The binder in this design run covers a surface made mostly of two loops, with some help from the helix near the start of the target chain. The target is a polymerase beta nucleotidyltransferase domain-containing protein from Saganbacteria, possibly just one domain of it.

Target: MVNPASEKILSDVKVIVLRVILNYLPQKNVFIFLFGSQVSKEEFSASDIDVGLLCDDKVDNSILVKIKDEIAEKVRTLRHIDLIDFNTVNDKLFLESALRRIIIWHETPKSKIYLDNLKKRLGV

Starting 80-residue minibinder: SVFSDDFLENVDVYKLTDSQLKKLYRALVIAIERNDVRKAELVYRVLKRVFDELSDVLPEDMKEDLRQLLAIYEKKKAAQ

This is the structural model for those sequences.
């Protein structure tokens, strides 16, 4: 069961998110994914759009703030975009829940390894 | 920031900024998720006025966001 209007909104957000992140991090291998309520529900909900980012190391906070600000400025949805650098997350229960089901938005051969390494640290 | 009951009851929807509208949208989402019926109804009334009175000037994605959220709340309210 798919709501075409909700799919269009999410697709438009994806384009903007990827463009902004890749413009700020052009020399990095990045892994970008959708997680949380937008993935775990059978139909899109009105809740936050949770986006995960995973690089070789933490993204510098000043850059991450600029990325978040530009995404918020450019999206046309009323929904909140919650961008999380998964290299900054230490809550094991959160990581296990979030990584249980994701939708990959962007990866490179190298950045796919970053996800695998994170999963090893969790013991899964 | 958190919107007081007095603000919600007296707000001029024509003076809402995009930032305030996004915060109101999220406030209704949270109120629904927490089953906070009183807060949800207060925020819903504001957003319903926005949708009914300002739809001609809202971007299409924002109108669709409002339509979906308002429908979710209205369905939940009717089921109670």
């Amino acid at each position: 069961m798919v709501n075409p209007a909700s799919e269009k909104i999410l697709s438009d957000v994806k384009v903007i998110v990827l463009r902004v992140i890749l413009n700020y991090l052009p020399q990095k291998n990045v892994f970008i994914f959708l997680f949380g309520s937008q993935v775990s529900k059978e139909e899109f909900s009105a809740s936050d759009i949770d986006v995960g980012l995973l690089c070789d190391d933490k993204v510098d906070n000043s850059i991450l703030v600029k990325i978040k600000d530009e995404i918020a400025e450019k999206v046309r949805t009323l929904r909140h975009i919650d961008l999380i650098d998964f290299n900054t997350v230490n809550d094991k229960l959160f990581l296990e829940s979030a990584l249980r089901r994701i939708i990959i938005w962007h990866e490179t051969p190298k950045s796919k390894i970053y996800l695998d390494n994170l999963k090893k640290r969790l013991g899964v | 920031s958190v919107f007081s009951d007095d603000f919600l009851e007296n707000v001029d929807v024509y003076k809402l900024t995009d930032s305030q509208l996004k915060k109101l949208y999220r406030a209704l989402v949270i109120a629904i998720e927490r089953n906070d019926v009183r807060k949800a109804e207060l925020v819903y009334r504001v957003l319903k006025r926005v949708f009914d009175e300002l739809s001609d000037v809202l971007p299409e994605d924002m109108k669709e966001d409002l339509r979906q959220l308002l429908a979710i709340y209205e369905k939940k309210k009717a089921a109670q």

All structures and effects on binding here are computed, not measured. Each step alters the incumbent, the best design so far. Changes are always to the binder, whose second helix (including positions 21–33) and fourth helix (including 61–72) face the target.

## Step 1: Positions 21 and 65

What do L to Y at position 21 and D to K at 65 do? Both original residues touch target L78, and D65 also bonds to target T77 and R79.

Result: The pair is predicted to impair binding severely, leaving no reliable pose. Swapping R79's salt-bridge partner for a like charge may contribute.

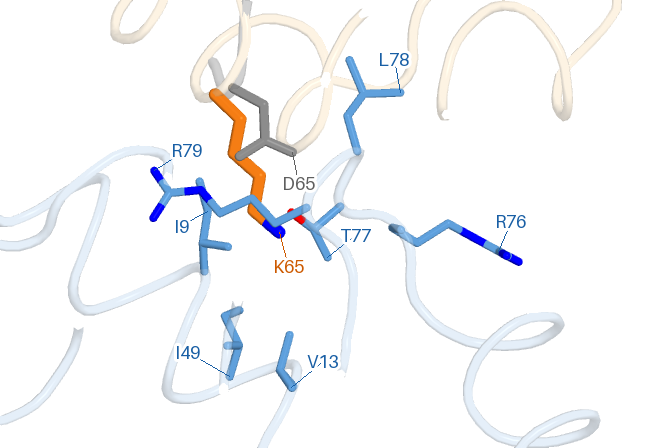
D65K, overlaid on the earlier pose near target T77, L78 and R79, with the old side chain gray, the new orange and target residues blue. Each close-up shows one of several predicted models, with close polar atoms joined by dashes; the text follows the consensus of the predictions, so the two can differ.

## Step 2: Positions 62 and 68

What about M to Q at 62 and Q to I at 68? M62 rests on target L78, while Q68 hydrogen-bonds to target S6 and R79.

Result: Predicted binding is essentially unchanged. Q62 still meets L78 and I68 only grazes the target, so those hydrogen bonds seem dispensable.

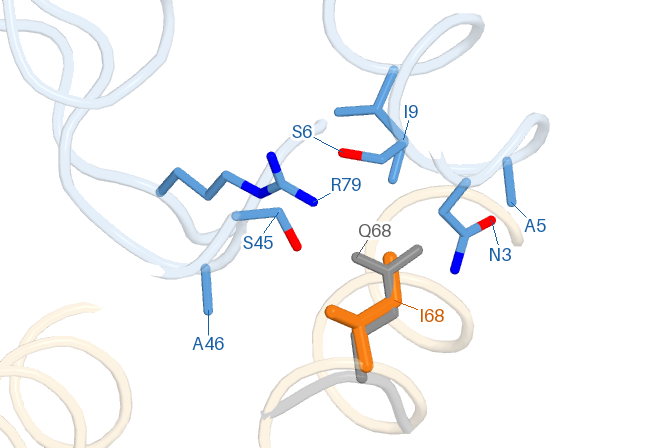
Q68I near target S6, S45, A46 and R79.

## Step 3: Positions 33 and 64

Do E to F at 33 and E to M at 64 matter? E33 brushes target S47, and E64 lies against target A5 and I9.

Result: The model sees little difference, although F33 reaches target F44 and M64 adds target K8.

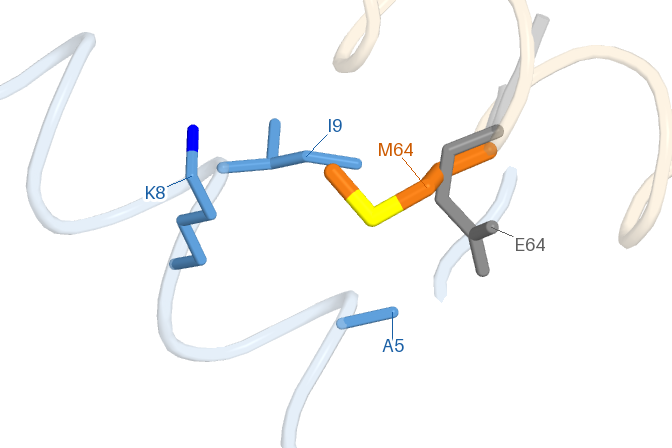
E64M beside target A5, K8 and I9.

## Step 4: Positions 24 and 33

How do L to I at 24 and E to K at 33 fare? L24 has no steady target contact, and E33 hardly any.

Result: The pair is computed to be favorable and is kept. I24 stays off the interface, while K33 forms a salt bridge with target E43 and touches F44. A positive charge probably suits this acidic loop.

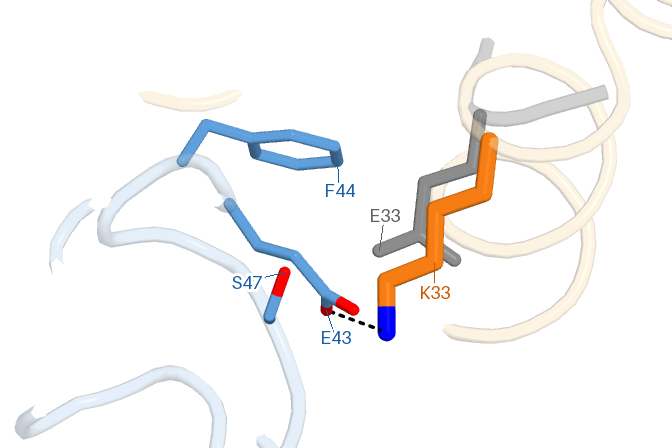
E33K near target E43, F44 and S47.

## Step 5: Positions 21 and 22

What follows L to Y at 21 and K to Y at 22? Both original residues contact target L78, and K22 hydrogen-bonds to the target's A72 backbone.

Result: By the model, binding is far less likely, with no dependable pose. Y21 is shared with step 1, making it a suspect, though it is never tested alone.

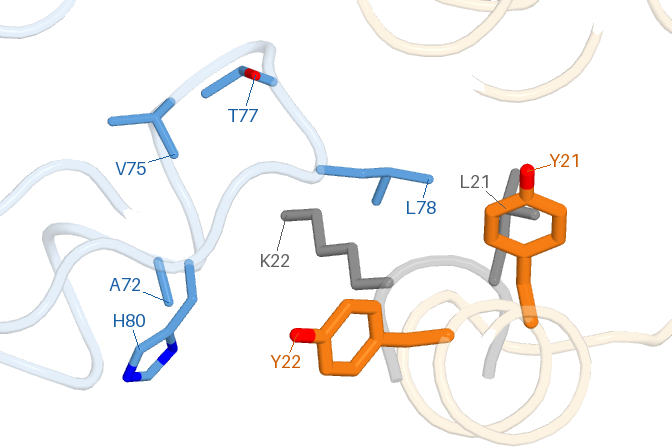
L21Y and K22Y near target A72 and L78.

## Step 6: Positions 64 and 72

What comes of E to T at 64 and I to F at 72? E64 touches target A5 and I9, and I72 touches target F44.

Result: This step is predicted to improve binding and becomes the incumbent. T64 keeps both contacts, F72 spans target E43 and F44, and binder L69 also reaches F44. Fuller burial of that ring may outweigh losing K33's salt bridge and Q68's bond to R79.

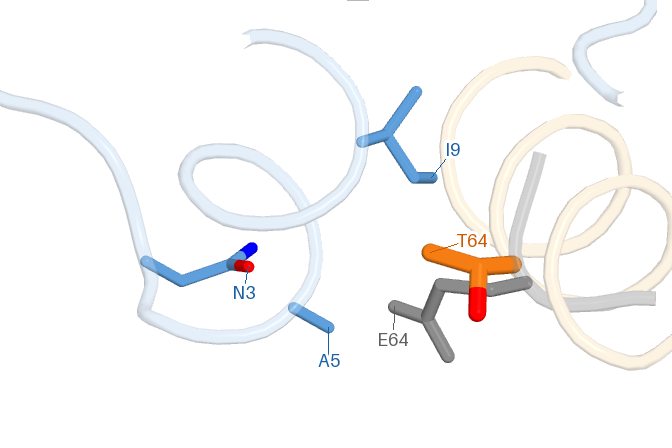
E64T beside target N3, A5 and I9.

## Step 7: Positions 29 and 62

How does the design take V to F at 29 and M to G at 62? V29 sits against target F44 and S47, and M62 against target L78.

Result: The computed effect is strongly unfavorable. F29 adds target A46, but binder I32 and K33 lose F44. G62 bonds to the target's R76 backbone, yet leaves L78 less covered and may loosen its own helix.

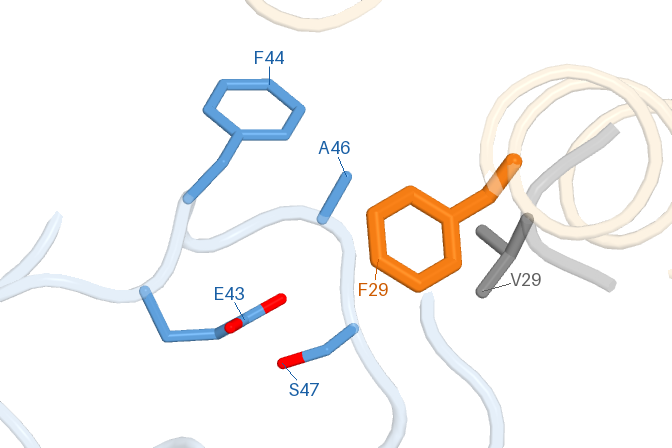
V29F near target F44, A46 and S47.

## Step 8: Positions 21 and 68

What happens with L to F at 21 and Q to E at 68? L21 contacts target L78, while Q68 now only skims target N3, S6, S45 and A46.

Result: The design is more likely to bind, by the model, and both changes stay. F21 lies on L78 and E68 hydrogen-bonds to N3, though binder K22 loses its contacts. The larger nonpolar face, the new bond or both could be responsible.

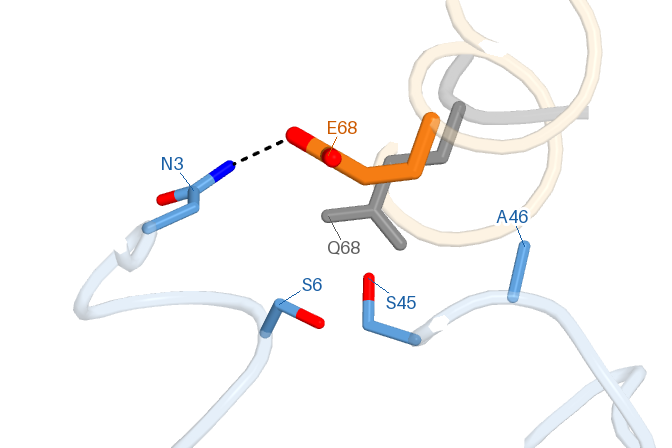
Q68E near target N3, S6, S45 and A46.

## Step 9: Positions 29 and 68

What about V to F at 29 with E to S at 68? V29 touches target F44 and S47, and E68 bonds to target N3.

Result: Predicted binding falls sharply. S68 loses the bond, and F29 gains no partners. As in step 7, binder I32 leaves F44, suggesting that a ring at 29 crowds its neighbors.

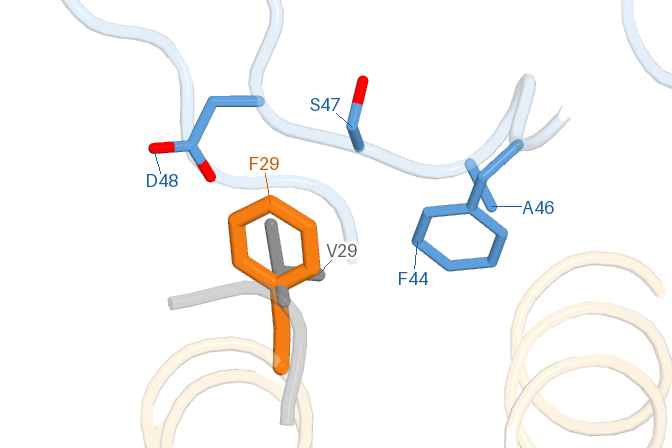
V29F beside target F44, A46 and S47.

## Step 10: Positions 25 and 62

Where do Y to F at 25 and M to N at 62 lead? Both original residues touch target L78, and Y25 also hydrogen-bonds to the target's A46 backbone.

Result: The pair is computed to be unfavorable. Both still reach L78, but F25 lacks the hydroxyl for that bond, a plausible cost.

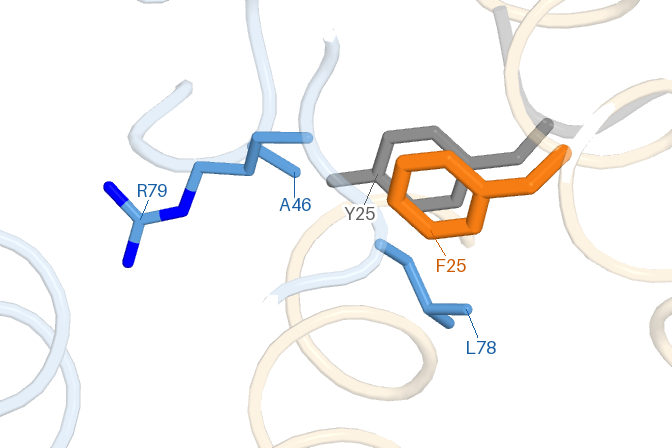
Y25F near target A46, L78 and R79.

## Step 11: Positions 68 and 72

What do E to L at 68 and F to I at 72 bring? E68 bonds to target N3, and F72 covers target E42 and F44.

Result: They are predicted to impair binding. L68 touches N3 but cannot hydrogen-bond, I72 misses E42, and binder L69 leaves F44. The return of K33's salt bridge evidently does not compensate.

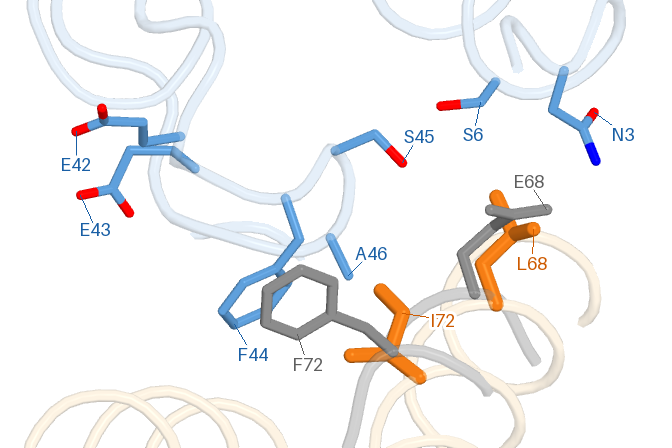
E68L and F72I near target N3, E42 and F44.

## Step 12: Positions 25 and 68

How do Y to W at 25 and E to D at 68 play out? The original residues hydrogen-bond to target A46 and N3, respectively.

Result: Binding becomes much less likely in the model. Both bonds vanish and the binder shifts. W25, now on target L78 and R79, may be too bulky, and D68 too short.

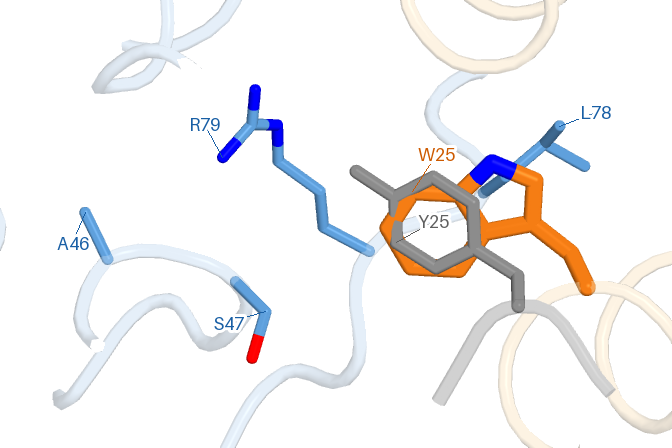
Y25W near target A46, L78 and R79.

## Step 13: Positions 62 and 72

What follows M to N at 62 and F to L at 72? M62 meets target L78, and F72 meets target E42 and F44.

Result: Computed binding weakens. L72 keeps only F44. N62 still touches L78 but, as in step 10, may cover it less well or suit the helix poorly.

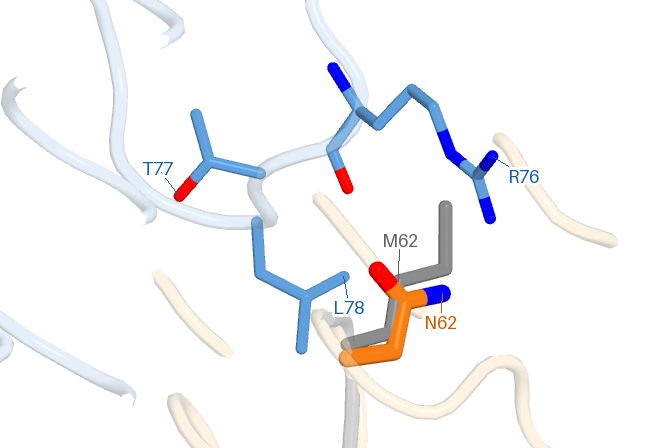
M62N beside target R76, T77 and L78.

## Step 14: Positions 61 and 72

Do D to S at 61 and F to V at 72 matter? D61 touches target I9, close to the like-charged D12, while F72 covers target E42 and F44.

Result: The prediction holds about level, and the incumbent stays. S61 removes the repulsion and bonds to the target's R76 backbone, and K33 regains target E43. These gains may offset V72 losing E42.

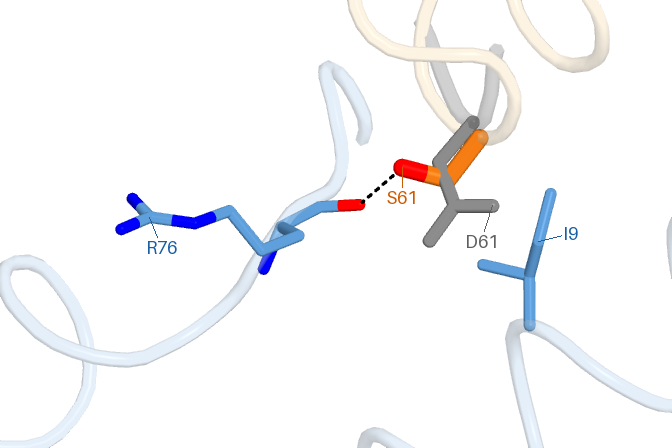
D61S beside target I9 and R76.

## Step 15: Positions 21 and 26

What comes of F to L at 21 and R to V at 26? F21 rests on target L78, while R26 forms a salt bridge with target D48 and lies against H80.

Result: The pair is predicted to impair binding greatly. L21 keeps its contact, but V26 scarcely reaches the target. Since earlier incumbents carried L21, the lost salt bridge is the likelier main cause.

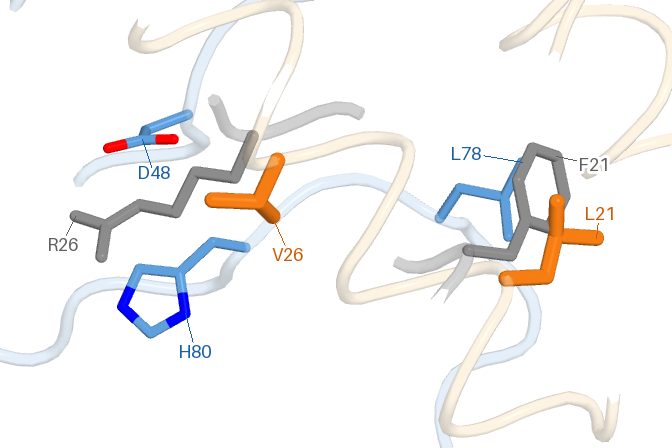
R26V and F21L near target D48, L78 and H80.

## Step 16: Positions 25 and 33

How do Y to I at 25 and K to R at 33 fare? Y25 bridges target A46 and L78, and K33 now hydrogen-bonds to target S37.

Result: The outcome is computed to be very unfavorable, with no trustworthy pose. R33 preserves the charge, so suspicion falls on losing tyrosine's ring and hydroxyl.

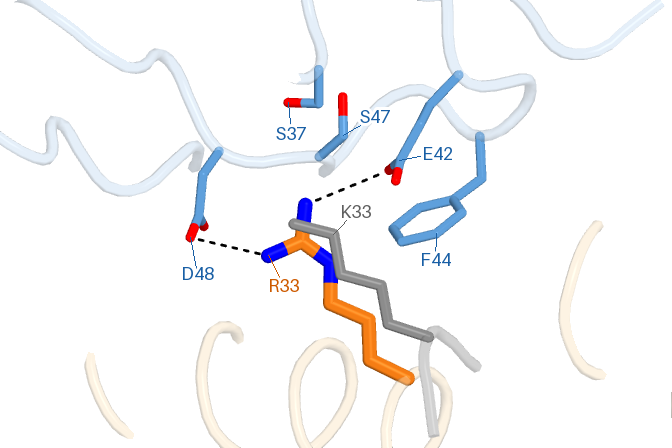
K33R near target S37, E42 and F44.

## Step 17: Positions 61 and 68

What happens with D to L at 61 and E to Q at 68? D61 touches target I9 near D12, and E68 bonds to target N3.

Result: The model makes binding far less likely. Yet L61 touches target I9 and R76, and Q68 bonds to target N3, S6 and R79. Binder Y25 loses its packing against A46, but the contacts do not readily explain the drop.

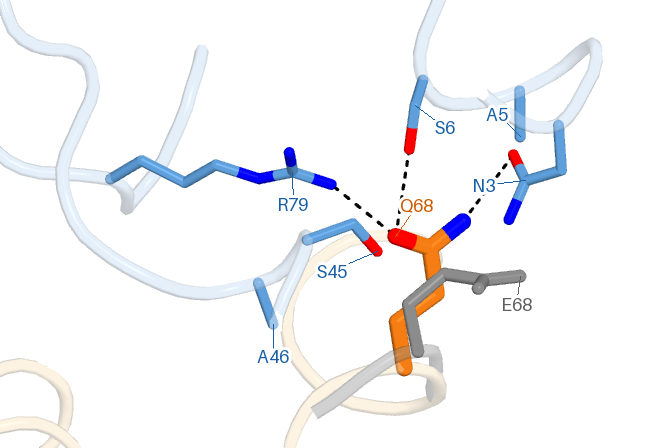
E68Q near target N3, S6 and R79.

## Step 18: Positions 25 and 37

What about Y to H at 25 and V to K at 37? Y25 links target A46 and L78, while V37, in the third helix, has no steady target contact.

Result: Predicted binding suffers badly. K37 stays off the interface, and H25 keeps only L78, probably being too short to bond to A46.

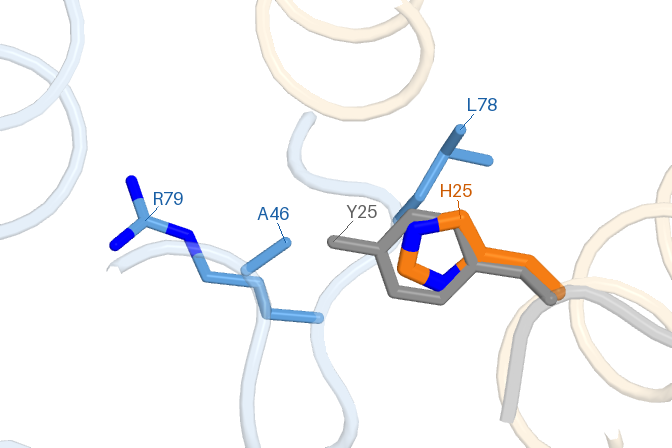
Y25H near target A46, L78 and R79.

## What this target wants

The best design comes from step 8 and carries F21, I24, K33, T64, E68 and F72. It has a confidently modelled interface and is predicted to bind far better than the start.

Final binder: SVFSDDFLENVDVYKLTDSQFKKIYRALVIAIKRNDVRKAELVYRVLKRVFDELSDVLPEDMKTDLRELLAFYEKKKAAQ

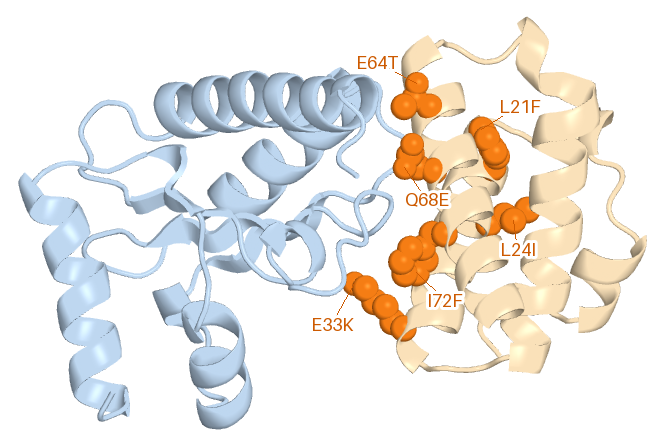
The final complex, with the target pale blue, the binder pale orange and changed side chains as orange spheres.

The predictions favor nonpolar cover for two target residues: L78, by binder F21, Y25 and M62, and F44, by binder V29, I32, L69 and F72. Around these they favor well-placed polar partners. Binder Y25 bonds to the target's A46 backbone, R26 pairs with target D48, D65 with target R79, and E68 with target N3. Lysine suits position 33 near the acidic loop, and a small threonine suffices at 64.

The predictions discourage replacing Y25, R26 or E68, reversing the charge at 65, and putting tyrosine at 21, phenylalanine at 29, or glycine or asparagine at 62. Because every change came paired with another, these preferences are inferences, best supported where the same pattern recurs with different partners.